Substitutions in a minibinder against a semialdehyde dehydrogenase NAD-binding domain

The target was a semialdehyde dehydrogenase NAD-binding domain-containing protein from Pseudomonadota.

Target sequence: MINVGIIGGTGYTGLELLRLLAGHQQVSVRVITSRGEAGVPVSDLFPSLRGVCDLCYMDPADVDYSDCDVVFLAAPTGVAMNHVPALLELGIKVIDLSADFRLKNVDQWNEWYGQGT

Starting binder: QTERERENRIFLFPFYTDEGTREYSFRGNDPRVKRMLRKYGIPRSIDPDVRYLLAGLLYIFFEIINQ

Backbone model:
Amino acid sequence: MINVGIIGGTGYTGLELLRLLAGHQQVSVRVITSRGEAGVPVSDLFPSLRGVCDLCYMDPADVDYSDCDVVFLAAPTGVAMNHVPALLELGIKVIDLSADFRLKNVDQWNEWYGQGT
Amino acid sequence: QTERERENRIFLFPFYTDEGTREYSFRGNDPRVKRMLRKYGIPRSIDPDVRYLLAGLLYIFFEIINQ
């Protein structure tokens, strides 16, 4: 059983990640956070998760990550990096989905937005 | 080959441990990514960048760090 936390799960990428992980037999999603939606059941925001995920969003300041083996960062750029030092001190592995580290090559950019390079 | 390279998207996945930072990269046509797209039924209706991001992420999560 792999215990997982998700920081910033109100975005589209975090939602899809949660849906995929919640359906996996070897994964337990222990916590998902949002400052703006703290206390709200995830399925209230995303009805398609009713019966799949019973989590409520937690305020990131209140979370005990010590149960987690892996944490995904799906929060906005500035928020994502604030969490990393504390997680690493607990021996937790961190996978970053934030926009700061999602790189698209120049050819891909030019294909959609123009032929400048 | 140049058109194939332009169709290939490269996604970087920062991965942090107490031993340091690692980065994994995948092209969109990577067989490992395609396998994860199929295995986990990632919808074709969502943003293609998000599809491939999730596929690469699942590969790292299930096949690299939790093996």
């Amino acid at each position: 059983m792999i215990n997982v936390g998700i920081i910033g799960g109100t975005g589209y990428t975090g939602l899809e990640l949660l849906r995929l992980l919640a359906g996996h037999q070897q994964v337990s999603v222990r916590v998902i956070t949002s400052r703006g939606e703290a206390g709200v059941p995830v399925s209230d925001l995303f009805p398609s998760l009713r019966g799949v995920c019973d989590l409520c969003y937690m305020d990131p300041a209140d979370v005990d990550y010590s149960d987690c083996d892996v944490v995904f960062l799906a929060a906005p750029t500035g928020v994502a990096m604030n969490h990393v030092p504390a997680l690493l001190e607990l021996g937790i592995k961190v996978i970053d989905l934030s926009a700061d580290f999602r790189l698209k090559n120049v050819d891909q950019w030019n294909e959609w937005y123009g032929q400048g390079t | 080959q140049t058109e194939r390279e332009r169709e290939n998207r490269i996604f970087l996945f920062p991965f942090y441990t107490d031993e340091g930072t690692r980065e994994y990269s995948f092209r969109g046509n990577d067989p490992r990514v395609k396998r994860m797209l199929r295995k986990y039924g990632i919808p074709r209706s969502i943003d293609p960048d998000v599809r491939y991001l999730l596929a690469g992420l699942l590969y790292i999560f299930f096949e690299i760090i939790n093996q």

All structures and effects on binding were computed by prediction, and none was measured.

The first mutant, R9G, ranked worse than the starting binder, which remained the working design. Binder R9 sat in a loop with no lasting target contact, yet with glycine there the complex could not be modelled reliably. Contacts did not explain this, although glycine may have made the loop too flexible.

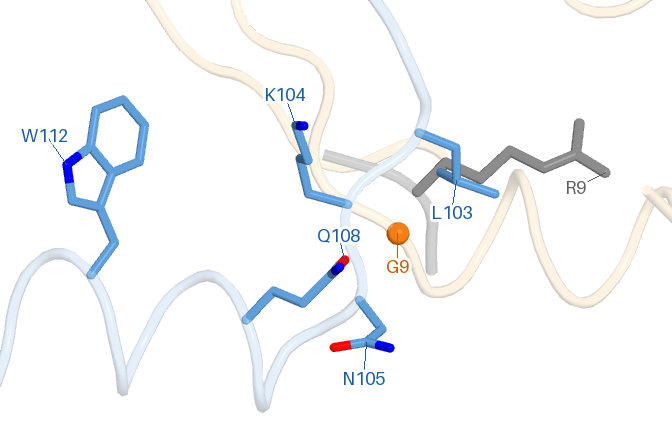
R9G, with the old side chain in gray, the new residue in orange, and target L103, K104, N105, Q108 and W112 in blue. Only one of the repeated predictions is pictured each time, with dashes for its possible hydrogen bonds; the text goes by what most predictions agree on, which may be fewer bonds.

L54Y, in the binder's third helix, was predicted to weaken binding. The leucine had rested against target E16, L17 and L20, and the mutant had no dependable placement. The tyrosine ring was probably too large to fit against that target helix.

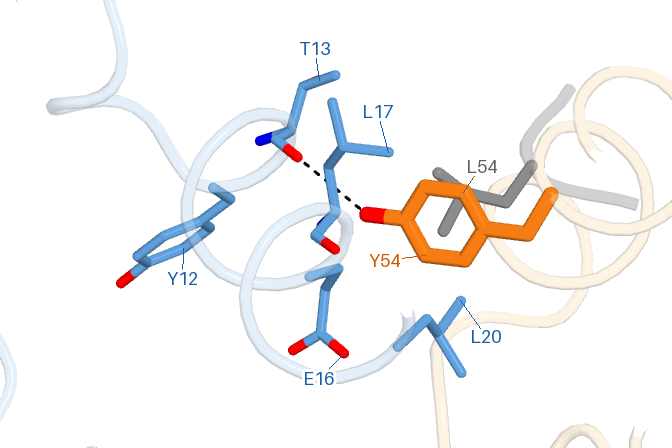
L54Y with target Y12, T13, E16, L17 and L20.

With N8T, in the first helix, predicted binding was unchanged, and the substitution was not kept. Neither side chain steadily reached the target. Binder I65 lost its contacts with target K93 and I95 at no evident cost.

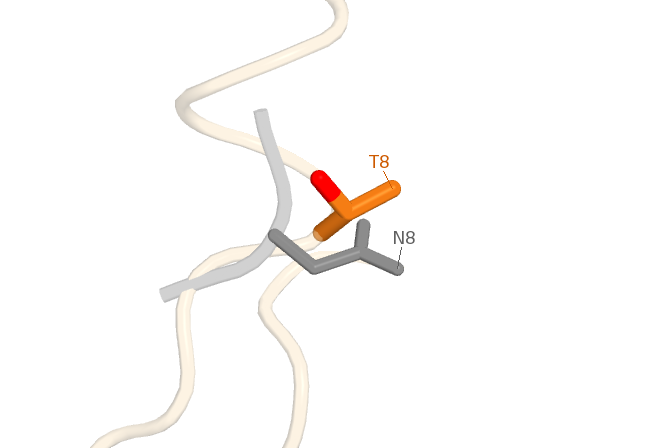
N8T, with no target residue near enough to draw.

N8S together with S25P ranked far worse. Neither original residue had engaged the target, but the binding mode became uncertain. Position 25 lay in the binder's second strand, where proline would remove a backbone hydrogen-bond donor and could distort the sheet. That made it the likelier culprit, though it was not tested alone.

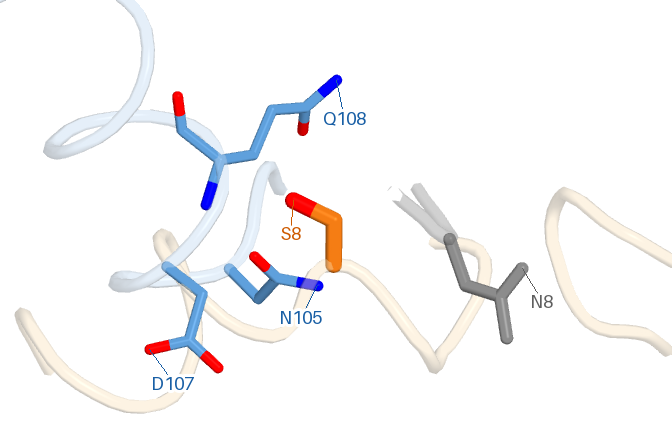
N8S, laid onto the earlier design's pose, with target N105, D107 and Q108.

Computed binding went down for I42Y with D49V. Binder I42, in a loop, had leaned on target L20, while D49 in the third helix had no regular partner. The mutant gave no trustworthy pose. Crowding near target L20 was plausible, but so was valine's poor fit to a helix.

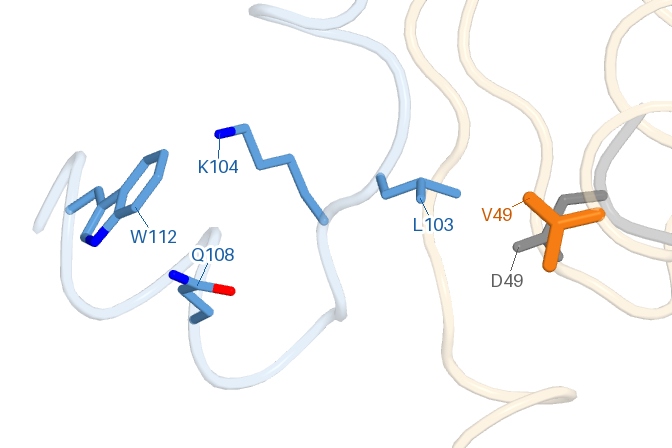
D49V with target L103, K104, Q108 and W112.

Two loop substitutions, I10M and N66F, together ranked level with the working design and were set aside. Binder I10 had only grazed target K104, and methionine found no steady partner. The phenylalanine kept the asparagine's contact with target I2 and added V70. Meanwhile binder I65 lost target V70 and binder V50 lost target Y12, so gains and losses may have cancelled.

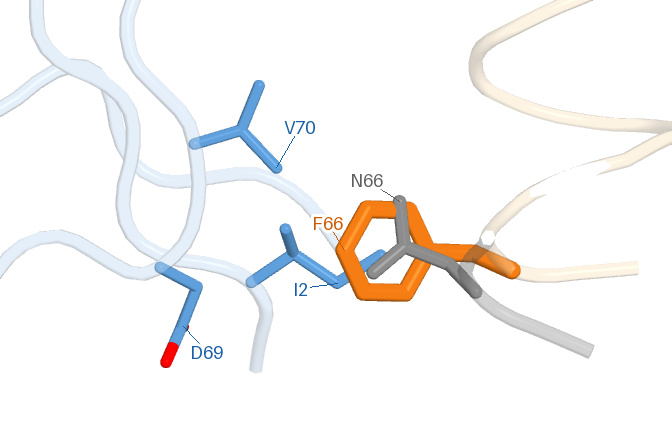
N66F with target I2, D69 and V70.

D49M made no real difference to predicted binding and was dropped. Like the aspartate, the methionine held no consistent contact, so its hydrophobic surface apparently went unused.

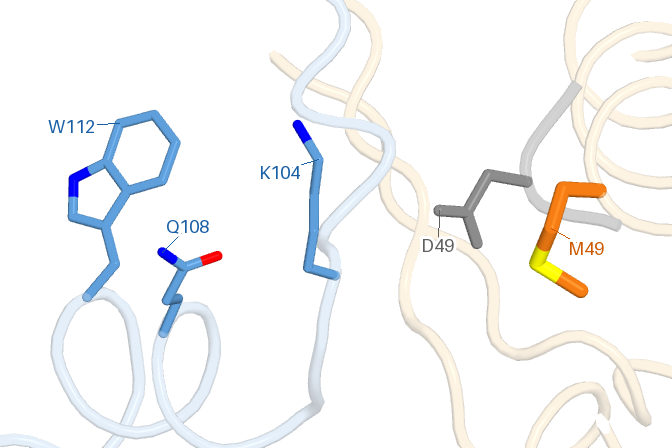
D49M with target K104, Q108 and W112.

The pair R9W and L12W also left computed binding about where it was. Binder W9, unlike the arginine, lay against target K104 and hydrogen-bonded to its backbone. In the first strand, W12 turned a glancing contact with target F101 into packing and a backbone hydrogen bond, while binder I65 lost target V70. The added contacts brought no net benefit, and neither tryptophan was retained.

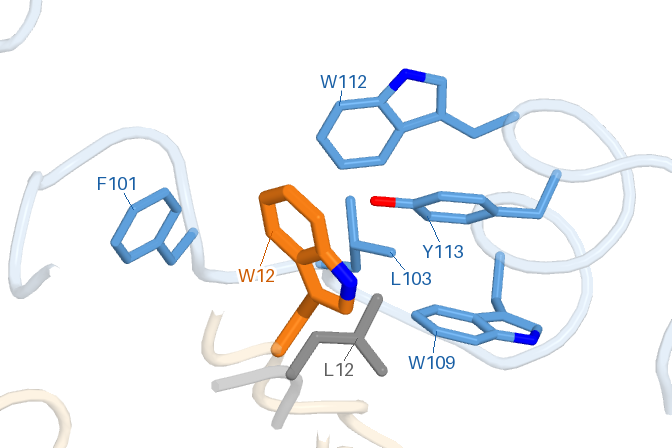
L12W with target F101, L103, W109, W112 and Y113.

D18L, in the loop after the first strand, ranked about the same and was not adopted. Leucine settled against target L88, which the aspartate had hardly reached, but binder I65 again lost target V70. More hydrophobic contact at this spot seemed to offer little.

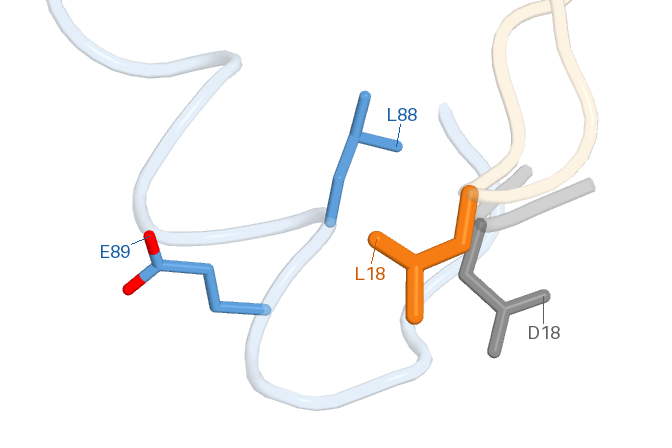
D18L with target L88 and E89.

Predicted binding was reduced by L54I with F61Y, both in the third helix. Binder L54 had covered target E16, L17 and L20, and F61 had occupied a hydrophobic pocket formed by target I2, V4, L21, V27, V70 and F72. The mutant could not be placed with confidence. Burying a hydroxyl in that pocket could have been costly, as could a beta-branched residue at the helix contact, and the pair did not separate the two.

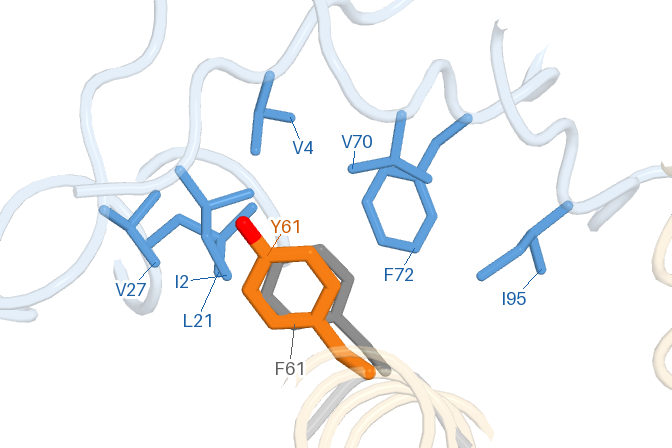
F61Y with target I2, V4, L21, V27, V70, F72 and I95.

F61V on its own was inferior by the score, with no well-defined complex. Valine is hydrophobic but much shorter than phenylalanine, so it presumably left much of the same pocket empty.

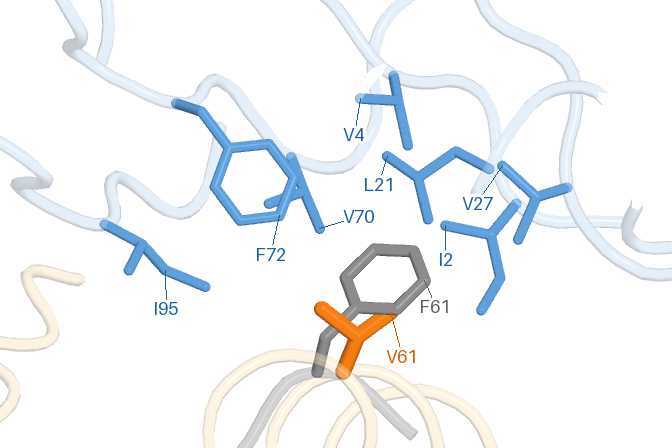
F61V with target I2, V4, L21, V27, V70, F72 and I95.

The loop substitution P43H was neutral for predicted binding and went no further. Neither residue held on to the target, though contacts shifted elsewhere. Binder I65 exchanged target K93 and I95 for I2, binder F62 lost target V27, and binder R9 approached the like charge of target K104.

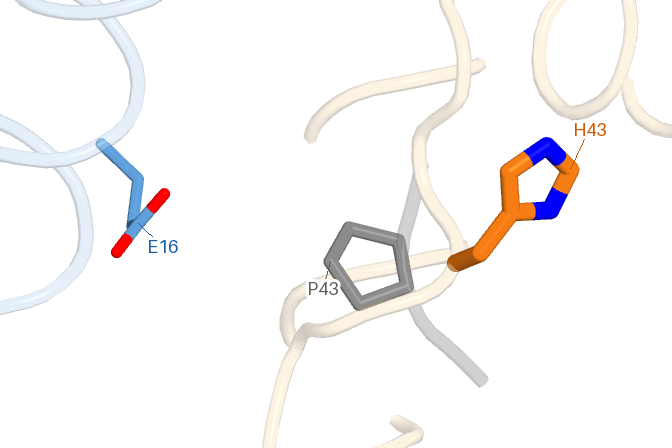
P43H with target E16.

F62Y was predicted to weaken binding. This third-helix phenylalanine had nestled against target L21, H24 and V27, and adding a single hydroxyl left the pose unresolved. The site may have lacked either room or a hydrogen-bond partner for it.

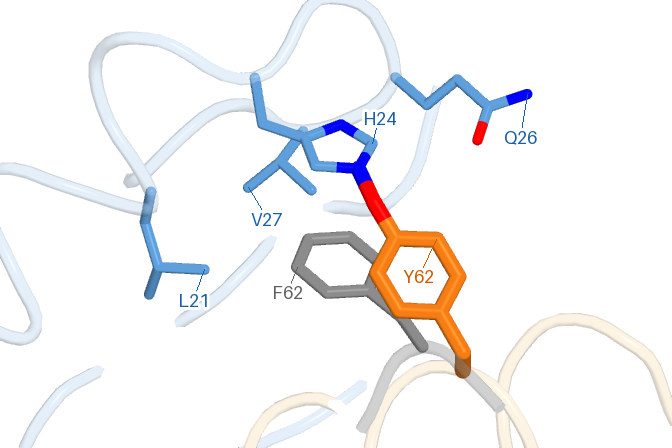
F62Y with target L21, H24, Q26 and V27.

Computed binding fell with L54N, and again no reliable arrangement emerged. A polar amide is a poor replacement for leucine against target L17 and L20. Taken with L54Y, this suggested that the position needed both a nonpolar side chain and a moderate size.

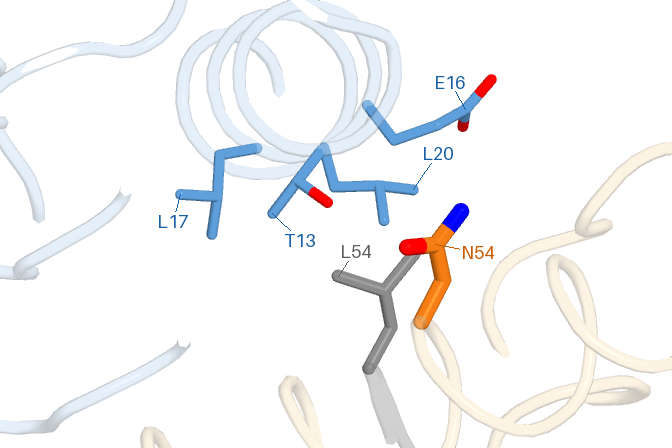
L54N with target T13, E16, L17 and L20.

F13I, in the first strand, ranked far better and became the working design. The phenylalanine had made no persistent contact, and isoleucine only brushed target I95 and D96. Elsewhere, binder I10 gained packing against target W109, and binder I60 against target I95. The direct contacts were too light to explain so large an effect. Isoleucine favors strand geometry, and may have helped the strand and third helix seat together on the target.

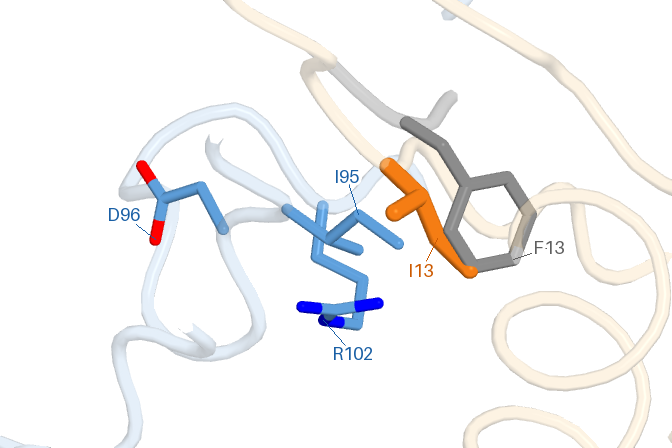
F13I with target I95, D96 and R102.

Adding F11H in the same strand improved predicted binding, and it was carried forward with F13I. Where phenylalanine had skimmed target L103, histidine lay against target D100 and hydrogen-bonded to it, although binder I10 lost target W109. A ring able to donate a hydrogen bond probably suited this acidic neighbor better.

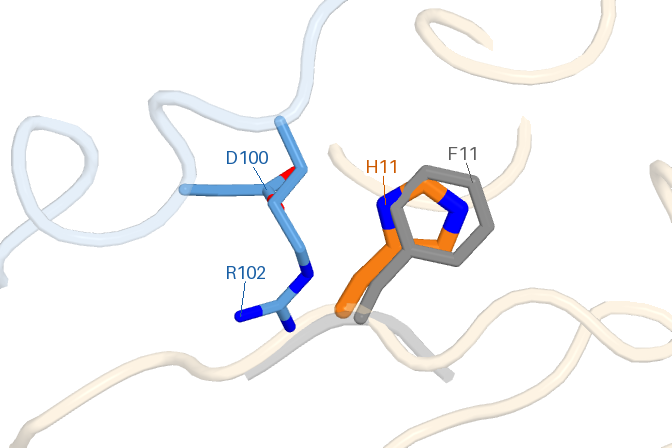
F11H with target D100 and R102.

On that background, P14N left predicted binding unchanged, so the proline stayed. Asparagine preserved the backbone hydrogen bond with target D96 but gave up the packing against D96 and A99. New contacts from binder L12 to target L103 and binder I13 to target L97 may have compensated.

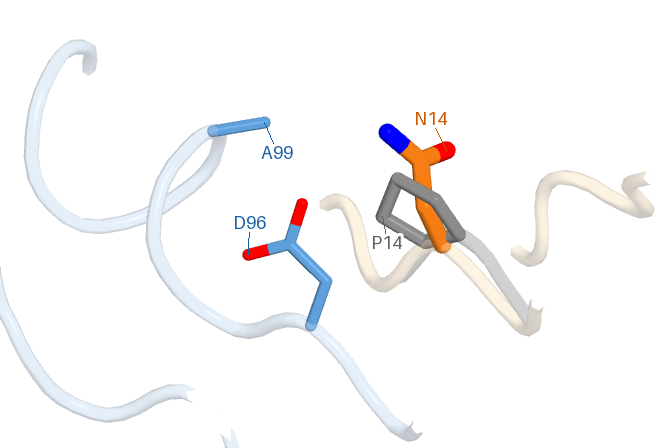
P14N with target D96 and A99.

I10D combined with V50S ranked worse than the working design. Binder I10 had lightly met target D100, whereas aspartate made no stable contact. In the third helix, serine traded valine's packing against target Y12 for a hydrogen bond to T13, which binder L54 now also touched. Binder H11 lost its hydrogen bond and packing with target D100, and binder I42 lost target L20. Repulsion between the new aspartate and D100, or lost hydrophobic cover on Y12, could have been responsible.

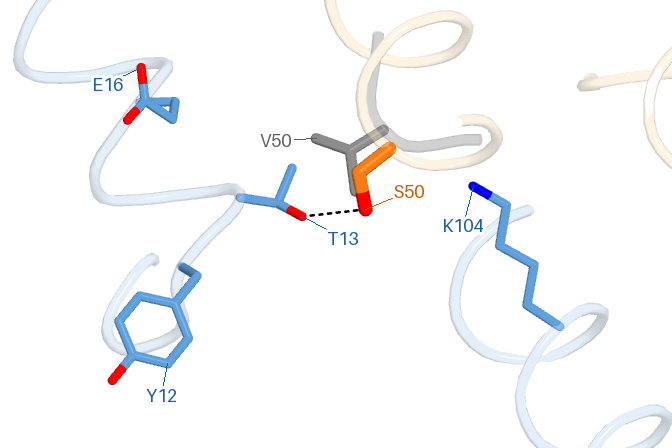
V50S with target Y12, T13, E16 and K104.

With D18R and L57A, computed binding went up, and both were kept. Binder D18 had been at the fringe of target L88 and G91, while arginine hydrogen-bonded to the backbone of L88 and E89. In the third helix, L57 had pressed against target L17, F72, I95 and L97, and alanine kept only faint contact with the last three. Binder I13 gained packing against target L97, and binder D47 a backbone hydrogen bond to target Y12. The arginine may have anchored its loop, or the alanine may have let the helix settle, but neither was tested alone.

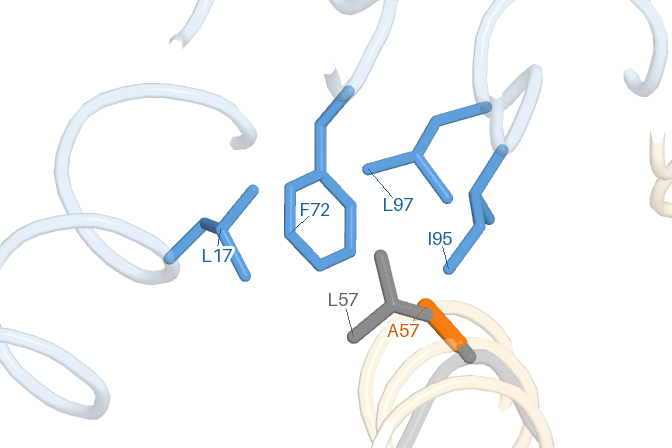
L57A with target L17, F72, I95 and L97.

That mutant was the best design overall. It carried F11H, F13I, D18R and L57A, ranked far better than the start, and had a confidently predicted interface.

Final binder: QTERERENRIHLIPFYTREGTREYSFRGNDPRVKRMLRKYGIPRSIDPDVRYLLAGALYIFFEIINQ

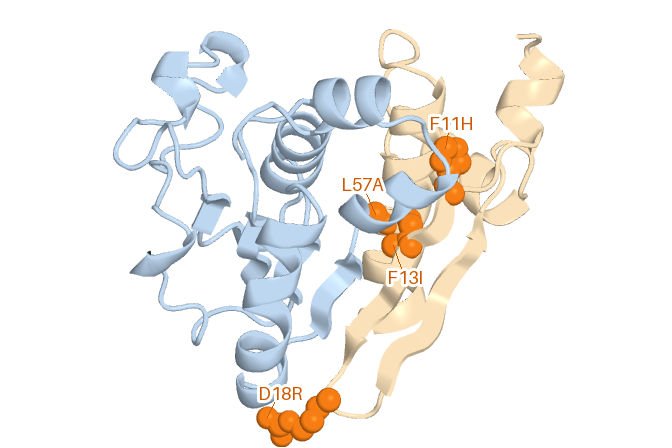
The final complex, with the target in pale blue, the binder in pale orange, and side chains that differ from the start as orange spheres.

The predictions favored a binder that paired one strand with the target and laid a hydrophobic helix alongside. In the strand, binder P14 and Y16 made backbone hydrogen bonds to target D96 and V94, with F15 against target K93 and I95. Isoleucine was preferred to phenylalanine at binder position 13, as was histidine at 11, facing target D100. In the helix, the predictions favored phenylalanine at 61 for the pocket around target V4, V70 and F72, phenylalanine at 62 against target H24 and V27, and leucine at 54 against target L17. Binder I42, I46 and V50 extended the nonpolar surface over target L20 and Y12, and arginine at 18 with alanine at 57 was favored as a pair.

The changes to avoid were a bulky or polar residue at binder position 54, a small one at 61, a hydroxyl at 62, glycine at 9 and, less certainly, proline in the second strand or an acid near target D100. Extra hydrophobic bulk at the margins of the interface brought no predicted gain.